# Designing a minibinder against a YjbQ family protein

The target is a YjbQ family protein.

Target sequence: MKIINVKTSVRTQMVDITSEVRRAITESGVKDGLCFVFVPHTTAGITINENADDDVKIDIVNALNRLIPQRGDYRHVEGNSDAHIKATLVGSSVVLAIEDGRPVLGTWQGVLFCEFDGPRKRKVIVKCVNSETSKR

Starting minibinder: NVPFTKRELKRMKRILRRVGDEIMDYLERLAKQADGEAKERILDLADKVREMLFSMMRMLNEMTREVEQQ

Backbone model:
Amino acid sequence: MKIINVKTSVRTQMVDITSEVRRAITESGVKDGLCFVFVPHTTAGITINENADDDVKIDIVNALNRLIPQRGDYRHVEGNSDAHIKATLVGSSVVLAIEDGRPVLGTWQGVLFCEFDGPRKRKVIVKCVNSETSKR
Amino acid sequence: NVPFTKRELKRMKRILRRVGDEIMDYLERLAKQADGEAKERILDLADKVREMLFSMMRMLNEMTREVEQQ
């Protein structure tokens, strides 16, 4: 099990952690299997999306902020209900196949950590499991 | 001064995505047919090609933003 530490600088931010996930897979020694990526925070999430155009991340952040404004008729006394909702919509985990010791990603995909209540120091858990296919 | 129009940049990005997908798909197929050191060399090439494709796409995106600001 590997922990990736992410330091965020603004309230809503998408951070490319693909290189860190690739490194965690390499260090795990798993050549064929699954990589589980989990965000143990109620106000942050994880997704896989376009990483070659920074405007995609900007568009996602702007759209989420328009759909779920920070101010609203919310009951949560800490005042960050928008972050909890955004985290719920994005989700807290992704699973990647591992082939030949590498994550299986489309050409333009990256693993994106999503901060919704920053700036903060956050953790991402990476756990790789071997799923070797045994042939007799 | 960006020497391309918005339409030209959009076309170049579309071409880059298509060519990039084809090259990466082909390298993946070659890697699956190989083993040992040969396989690792193909996978290393694929990693480098993917990085080059990202760099090229980011350059085109930067030019697009510059044209939109003009």

However plausible they seem, the structures and binding effects described here are computed, not measured.

## Around target E50 and T107

What does I15T+R17Y+R50I do to the starting design?

Prediction: The effect is positive, and this variant becomes the reference, the best design so far and the basis for further replacements. On helix 1, Y17 trades arginine's salt bridge with target E50 for a hydrogen bond and packing, and still rests against target W108. On helix 2, I50 gives up hydrogen bonds to the backbone of target T107 and Q109, but removes a positive charge near target R22. Binder position 15 has no stable contact either way. Better packing and reduced repulsion may both help.

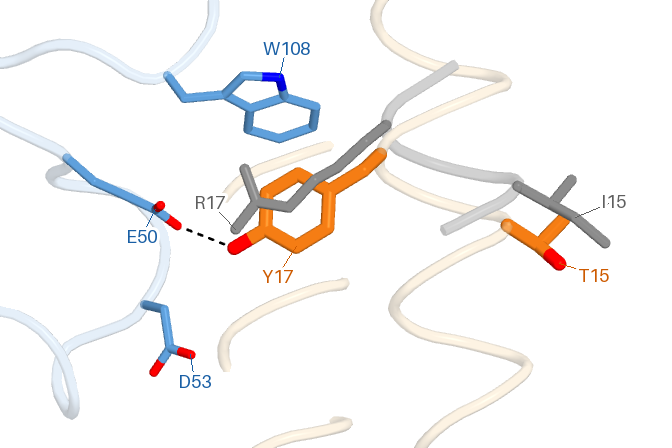
R17Y and I15T, with old side chains gray, new ones orange, and target E50, D53 and W108 blue. Throughout, dashed lines are the polar contacts of just the one model drawn; some don't hold up in repeat predictions, and the text doesn't count them.

## Beside target R102

Does E40Q, on helix 2, make a difference?

Prediction: Binding is essentially unchanged in the calculation, and E40 stays. Neutral glutamine loses the salt bridge to target R102 and only grazes that residue. Binder D44 and D47 also pair with this arginine, which may make the bridge dispensable.

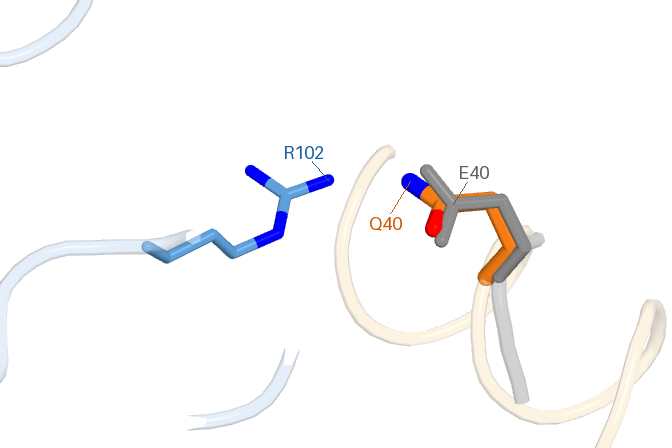
E40Q beside target R102.

What about E40D, which keeps the charge on a shorter side chain?

Prediction: The computed effect is neutral, and the reference stands. Aspartate makes no lasting contact with the target, again suggesting that the bridge from binder E40 to target R102 contributes little.

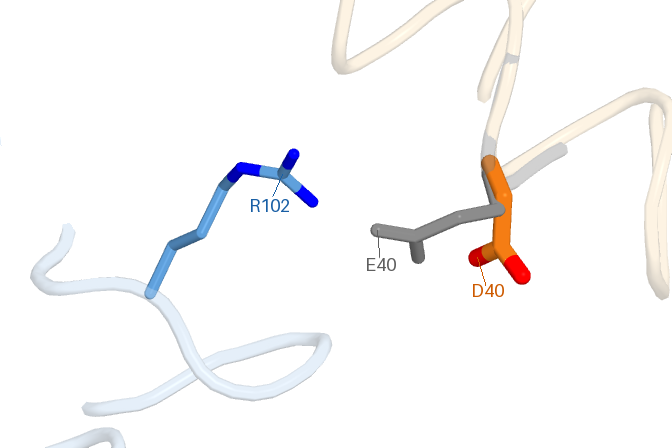
E40D shown with target R102.

## Along the target's loops

How does F54H, in the middle of helix 2, fare?

Prediction: It is favored by the calculation and joins the reference. Like phenylalanine, histidine lies against target N51, A52 and W108, but it also hydrogen-bonds to the backbone of target T107. The likely advantage is a ring that fills the same space while satisfying a polar group.

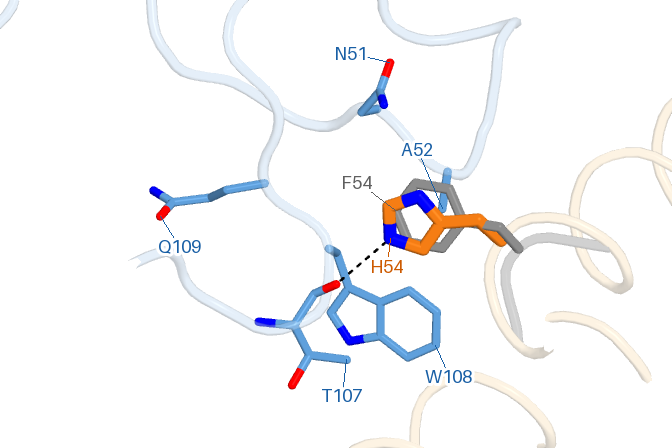
F54H among target N51, A52, T107, W108 and Q109.

What happens with L43F+D44N+R58Y, all on helix 2?

Prediction: The combination is expected to weaken binding and is set aside. Binder F43 covers target D100 and R102 as leucine does, but N44 loses the salt bridge to R102, as does binder E40. Binder Y58 only brushes target A52 and D54, where arginine packs against D54. Stripping several interactions from target R102 may cost more than losing E40's alone.

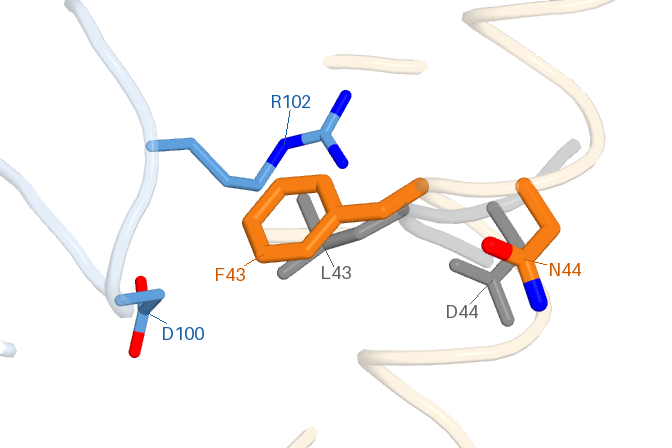
L43F and D44N with target D100 and R102.

How does the design respond to M24V+K39N+N61Y?

Prediction: The computed effect is strongly negative, so the reference is kept. In the reference, binder M24 on helix 1 touches target T107, while on helix 2, K39 pairs with target D100 and N61 hydrogen-bonds to target D53. The variant cannot be placed reliably on the target, leaving no new contacts to explain the result.

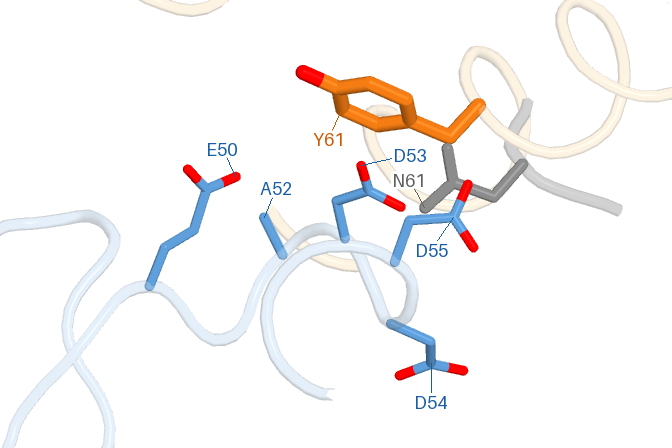
N61Y near target E50, A52, D53, D54 and D55.

What comes of introducing aromatic rings with D21W+K39Y+L43Y?

Prediction: The calculation heavily disfavors this variant, and it is dropped. The replaced residues supply a hydrogen bond to target W108 (binder D21), a salt bridge to target D100 (binder K39) and packing against target D100 and R102 (binder L43). Bulky rings might disrupt these, but no trustworthy bound arrangement emerges to show it.

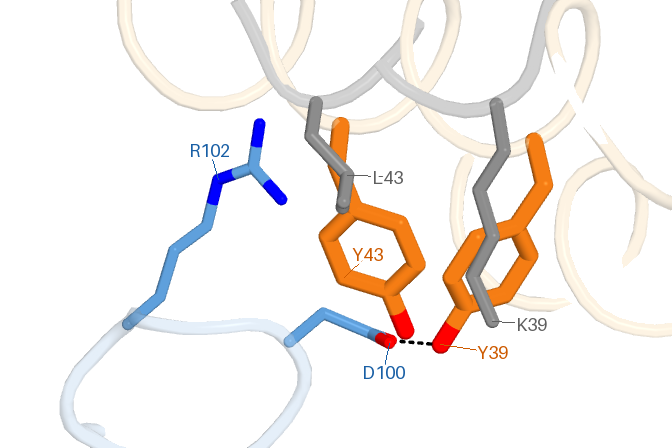
L43Y and K39Y alongside target D100 and R102.

## The surroundings of target W108

Where does Y17V+D47W+H54V take the design?

Prediction: It is expected to weaken binding greatly and is not adopted. Binder V17 still touches target W108 but loses E50. Binder V54 retains only target A52, giving up the other packing and the backbone hydrogen bond. Binder W47 leans on target R22 in place of the salt bridge to R102. The valines seem too short and nonpolar for these sites, though the lost charge could matter too.

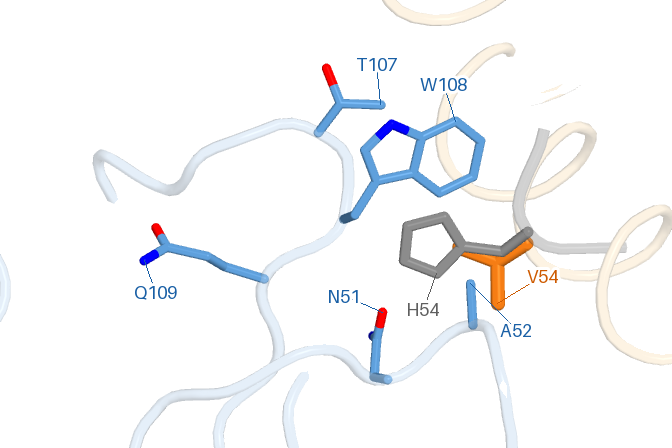
H54V with target N51, A52, T107, W108 and Q109.

How does Y17W+E40D+D44Y compare with the reference?

Prediction: The modelled effect is negative, and nothing carries forward. Binder W17 packs against target W108 without tyrosine's contacts to target E50, while binder positions 40 and 44 both let go of target R102. Since E40D alone is about neutral, suspicion falls on the other replacements or on the combined loss of bridges.

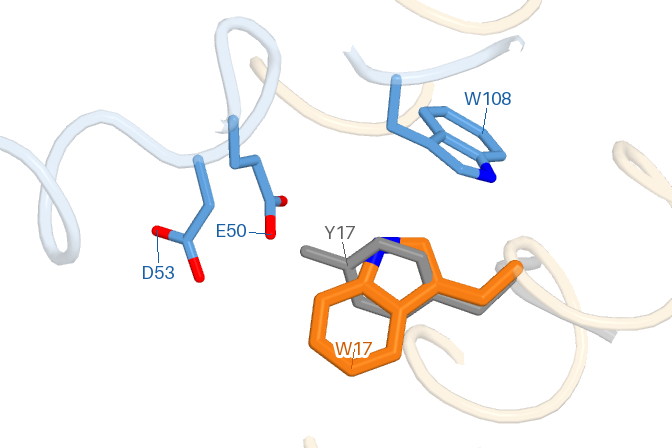
Y17W near target E50, D53 and W108.

What is the effect of D44H+L53Q+H54R on helix 2?

Prediction: This set is strongly disfavored by the calculation and is discarded. It removes an acid paired with target R102, a leucine against target W108, and the ring that bonds to the backbone of target T107. Flexible polar chains may suit the tryptophan's surroundings poorly, but the modelled complex is too uncertain to tell.

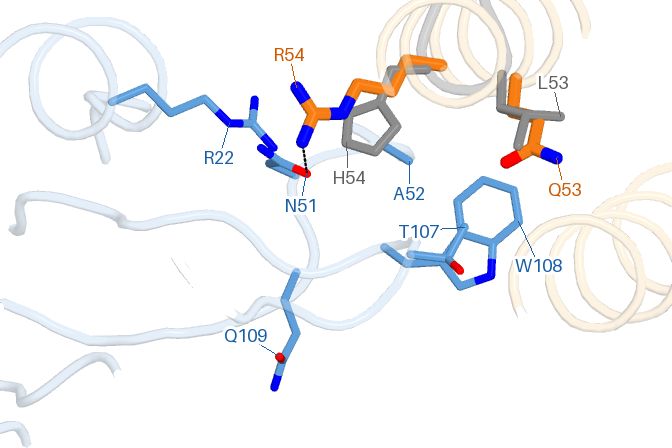
H54R and L53Q amid target R22, N51, A52, T107, W108 and Q109.

## The acidic stretch, target D53 to D55

What does N61T do near the end of helix 2?

Prediction: It is expected to strengthen binding, and T61 enters the reference. Threonine preserves the hydrogen bond to target D53 and adds packing against target D55. Elsewhere, binder K13 gains a salt bridge to target D53 and binder R58 gains one to target D54, although it also nears the positive target K57. The compact, branched side chain may let the binder settle better against this acidic stretch.

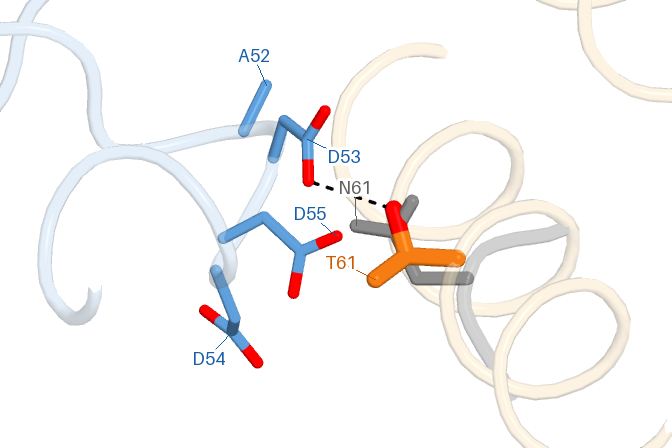
N61T beside target A52, D53, D54 and D55.

## Target W108 and E50

How is L53Y, on helix 2, received?

Prediction: The calculation disfavors it, so leucine stays. Both side chains pack against target W108, and binder T61 even gains contact with target D53. The contacts do not explain the decline.

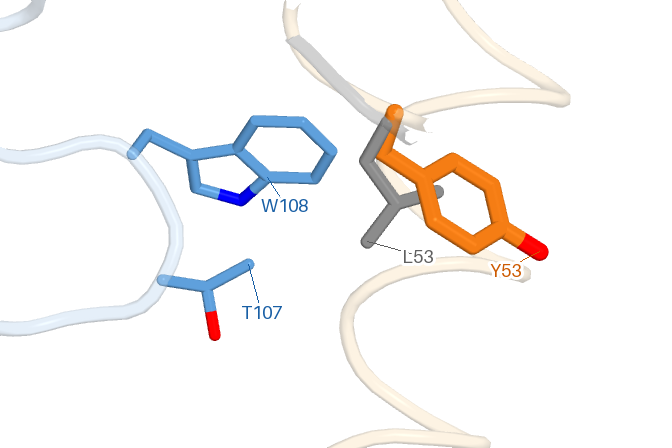
L53Y next to target T107 and W108.

What follows from Y17S+L43Q+R65E?

Prediction: Computed binding is far weaker, and the variant is left behind. It has no dependable bound structure, so any explanation rests on the old contacts. Serine lacks the ring that meets target E50 and W108, glutamine replaces a nonpolar contact with target D100 and R102, and glutamate puts a negative charge where binder R65 pairs with target D55.

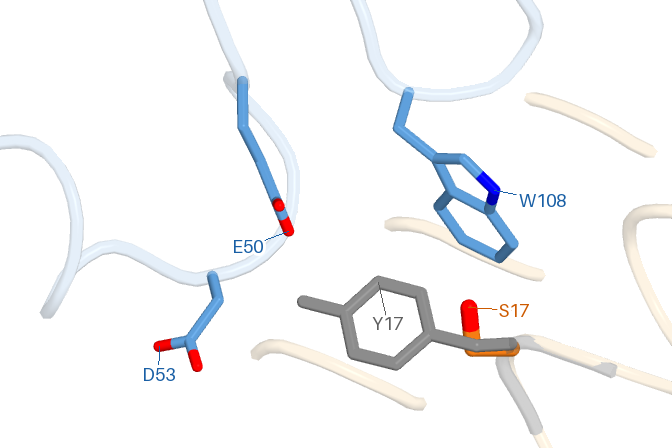
Y17S, with the variant laid onto the reference's pose, near target E50, D53 and W108.

What does Y17N do by itself?

Prediction: The computed effect is large and negative, and Y17 remains. Asparagine still touches target W108 but loses both the hydrogen bond and the packing with target E50. Further away, binder R58 stops packing against target D54. This single replacement shows how sensitive position 17 is and suggests, in line with the valine and tryptophan variants, that touching target W108 without engaging E50 is not enough.

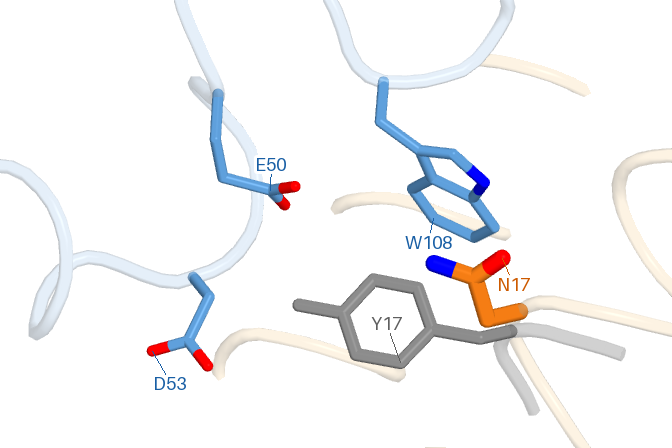
Y17N with target E50, D53 and W108.

And asparagine on helix 2, as H54N?

Prediction: This replacement is disfavored by the calculation, leaving H54 in place. Asparagine keeps the hydrogen bond to the backbone of target T107 and the contact with target A52, but loses target N51 and W108. Phenylalanine offers the packing and asparagine the hydrogen bond, so histidine probably does better by supplying both.

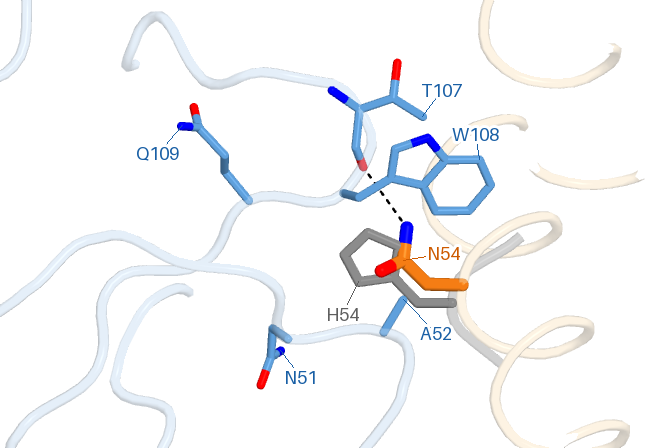
H54N among target N51, A52, T107, W108 and Q109.

How does L16V+D21E+L53R turn out?

Prediction: It is expected to weaken binding sharply and is not kept. All the replaced residues border target W108: binder L16 skims it, D21 hydrogen-bonds to it and L53 rests on it. A charge in place of leucine may be costly there, but without a credible bound model the cause stays open.

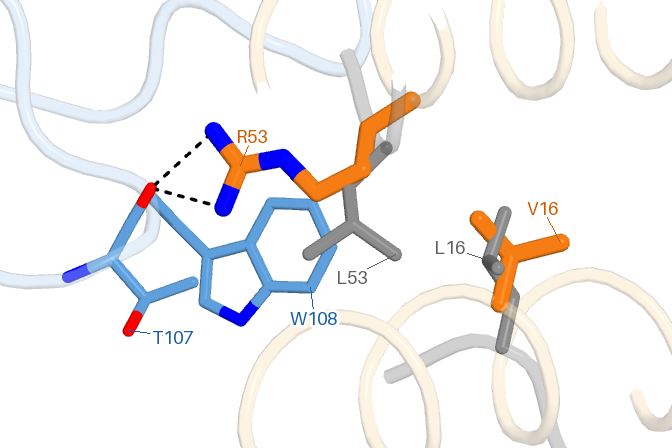
L53R and L16V near target T107 and W108.

## The target helix at D54 and I58

What changes with L45F+R58K+R65W along helix 2?

Prediction: The calculation favors the combination, which becomes the reference. Binder W65 exchanges a salt bridge to target D55 for a hydrogen bond and lays its ring against target D54 and I58. Binder K58 keeps the salt bridge to target D54 and the bond to the backbone of target N51, but loses arginine's packing. Binder position 45 has no persistent contact before or after. Meanwhile, binder K13 gains a bridge to target D55, and binder E62 approaches the like-charged target D54. Tryptophan's broad surface is a plausible source of the gain, though no variant isolates it.

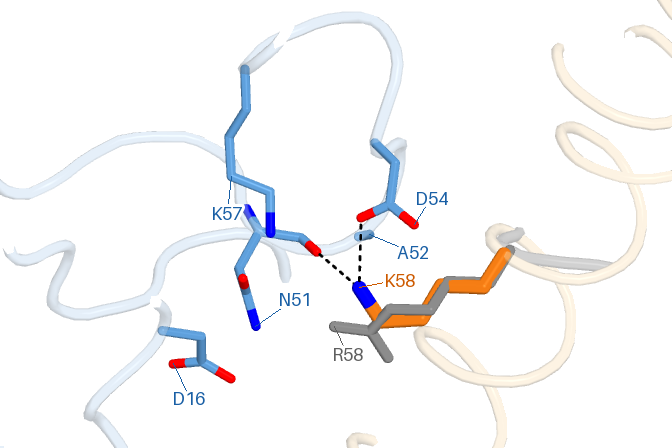
R58K with target D16, N51, A52, D54 and K57.

## The target loop from D100 to W108

What is the result of Y17W+D21H+D47Y?

Prediction: The modelled effect is strongly negative, and the reference holds. Binder H21 keeps a hydrogen bond to target W108 and adds packing, but binder W17 loses target E50. Binder Y47 leaves target R102 to bond with and rest on target R22. The added contacts apparently fail to make up for those lost.

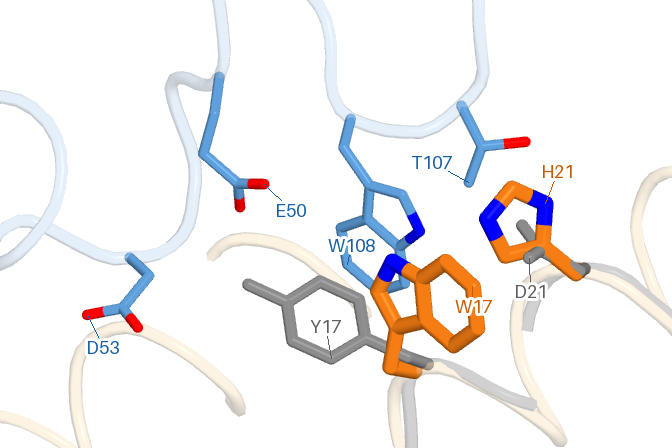
Y17W and D21H around target E50, D53, T107 and W108.

Does K39R, at the start of helix 2, matter?

Prediction: Computed binding stays about level, so K39 is retained. Arginine forms a salt bridge with target D100 just as lysine does, suggesting that either positive side chain serves.

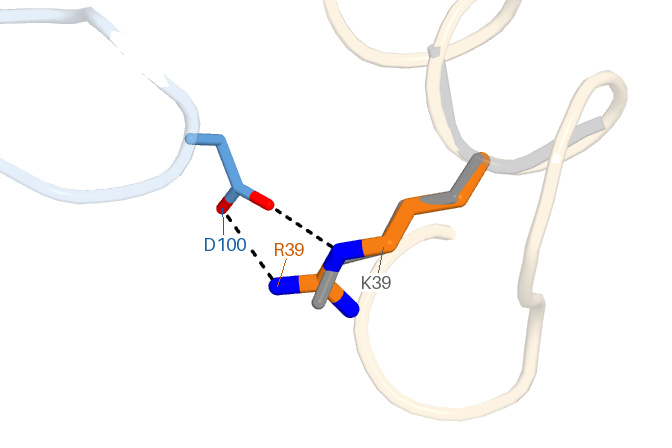
K39R beside target D100.

## The whole interface

The best design overall carries I15T+R17Y+L45F+R50I+F54H+R58K+N61T+R65W. It is predicted to bind far better than the starting design, and its interface is modelled with confidence.

Final sequence: NVPFTKRELKRMKRTLYRVGDEIMDYLERLAKQADGEAKERILDFADKVIEMLHSMMKMLTEMTWEVEQQ

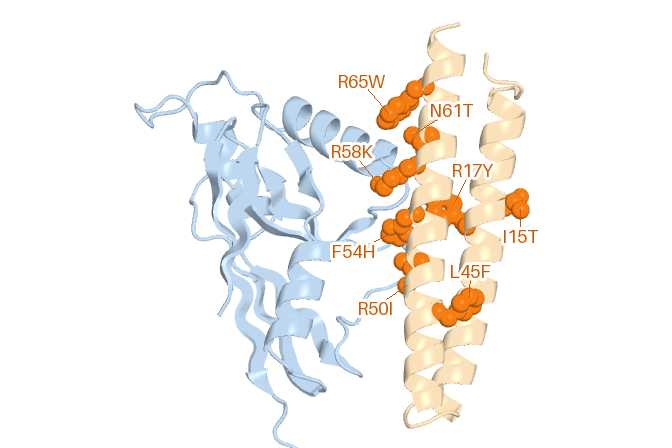
The final complex, with the target pale blue, the binder pale orange and side chains that differ from the start as orange spheres.

The predictions favor a binder that surrounds target W108 while satisfying the polar groups nearby. The clearest preferences are tyrosine at binder position 17, reaching both target E50 and W108, and histidine at 54, combining ring packing with a hydrogen bond to the backbone of target T107. Binder D21, M24 and L53 complete this patch, with leucine preferred over tyrosine at 53.

Along target D53 to D55, the calculation favors a small hydrogen-bonding threonine at binder position 61, accompanied by positive residues at 13 and 58. Tryptophan at 65 extends the packing to target I58, though it is supported only as part of a combination. Across the interface, the favored designs keep acids at binder 44 and 47 facing target R102, leucine at 43, and a positive residue at 39 for target D100. Binder position 40 is more forgiving.

The predictions argue against losing the target E50 contact at binder position 17 or the ring at 54. More tentatively, since these changes come only in groups, they also discourage removing the acids at 44 and 47 or putting glutamine or arginine at 53.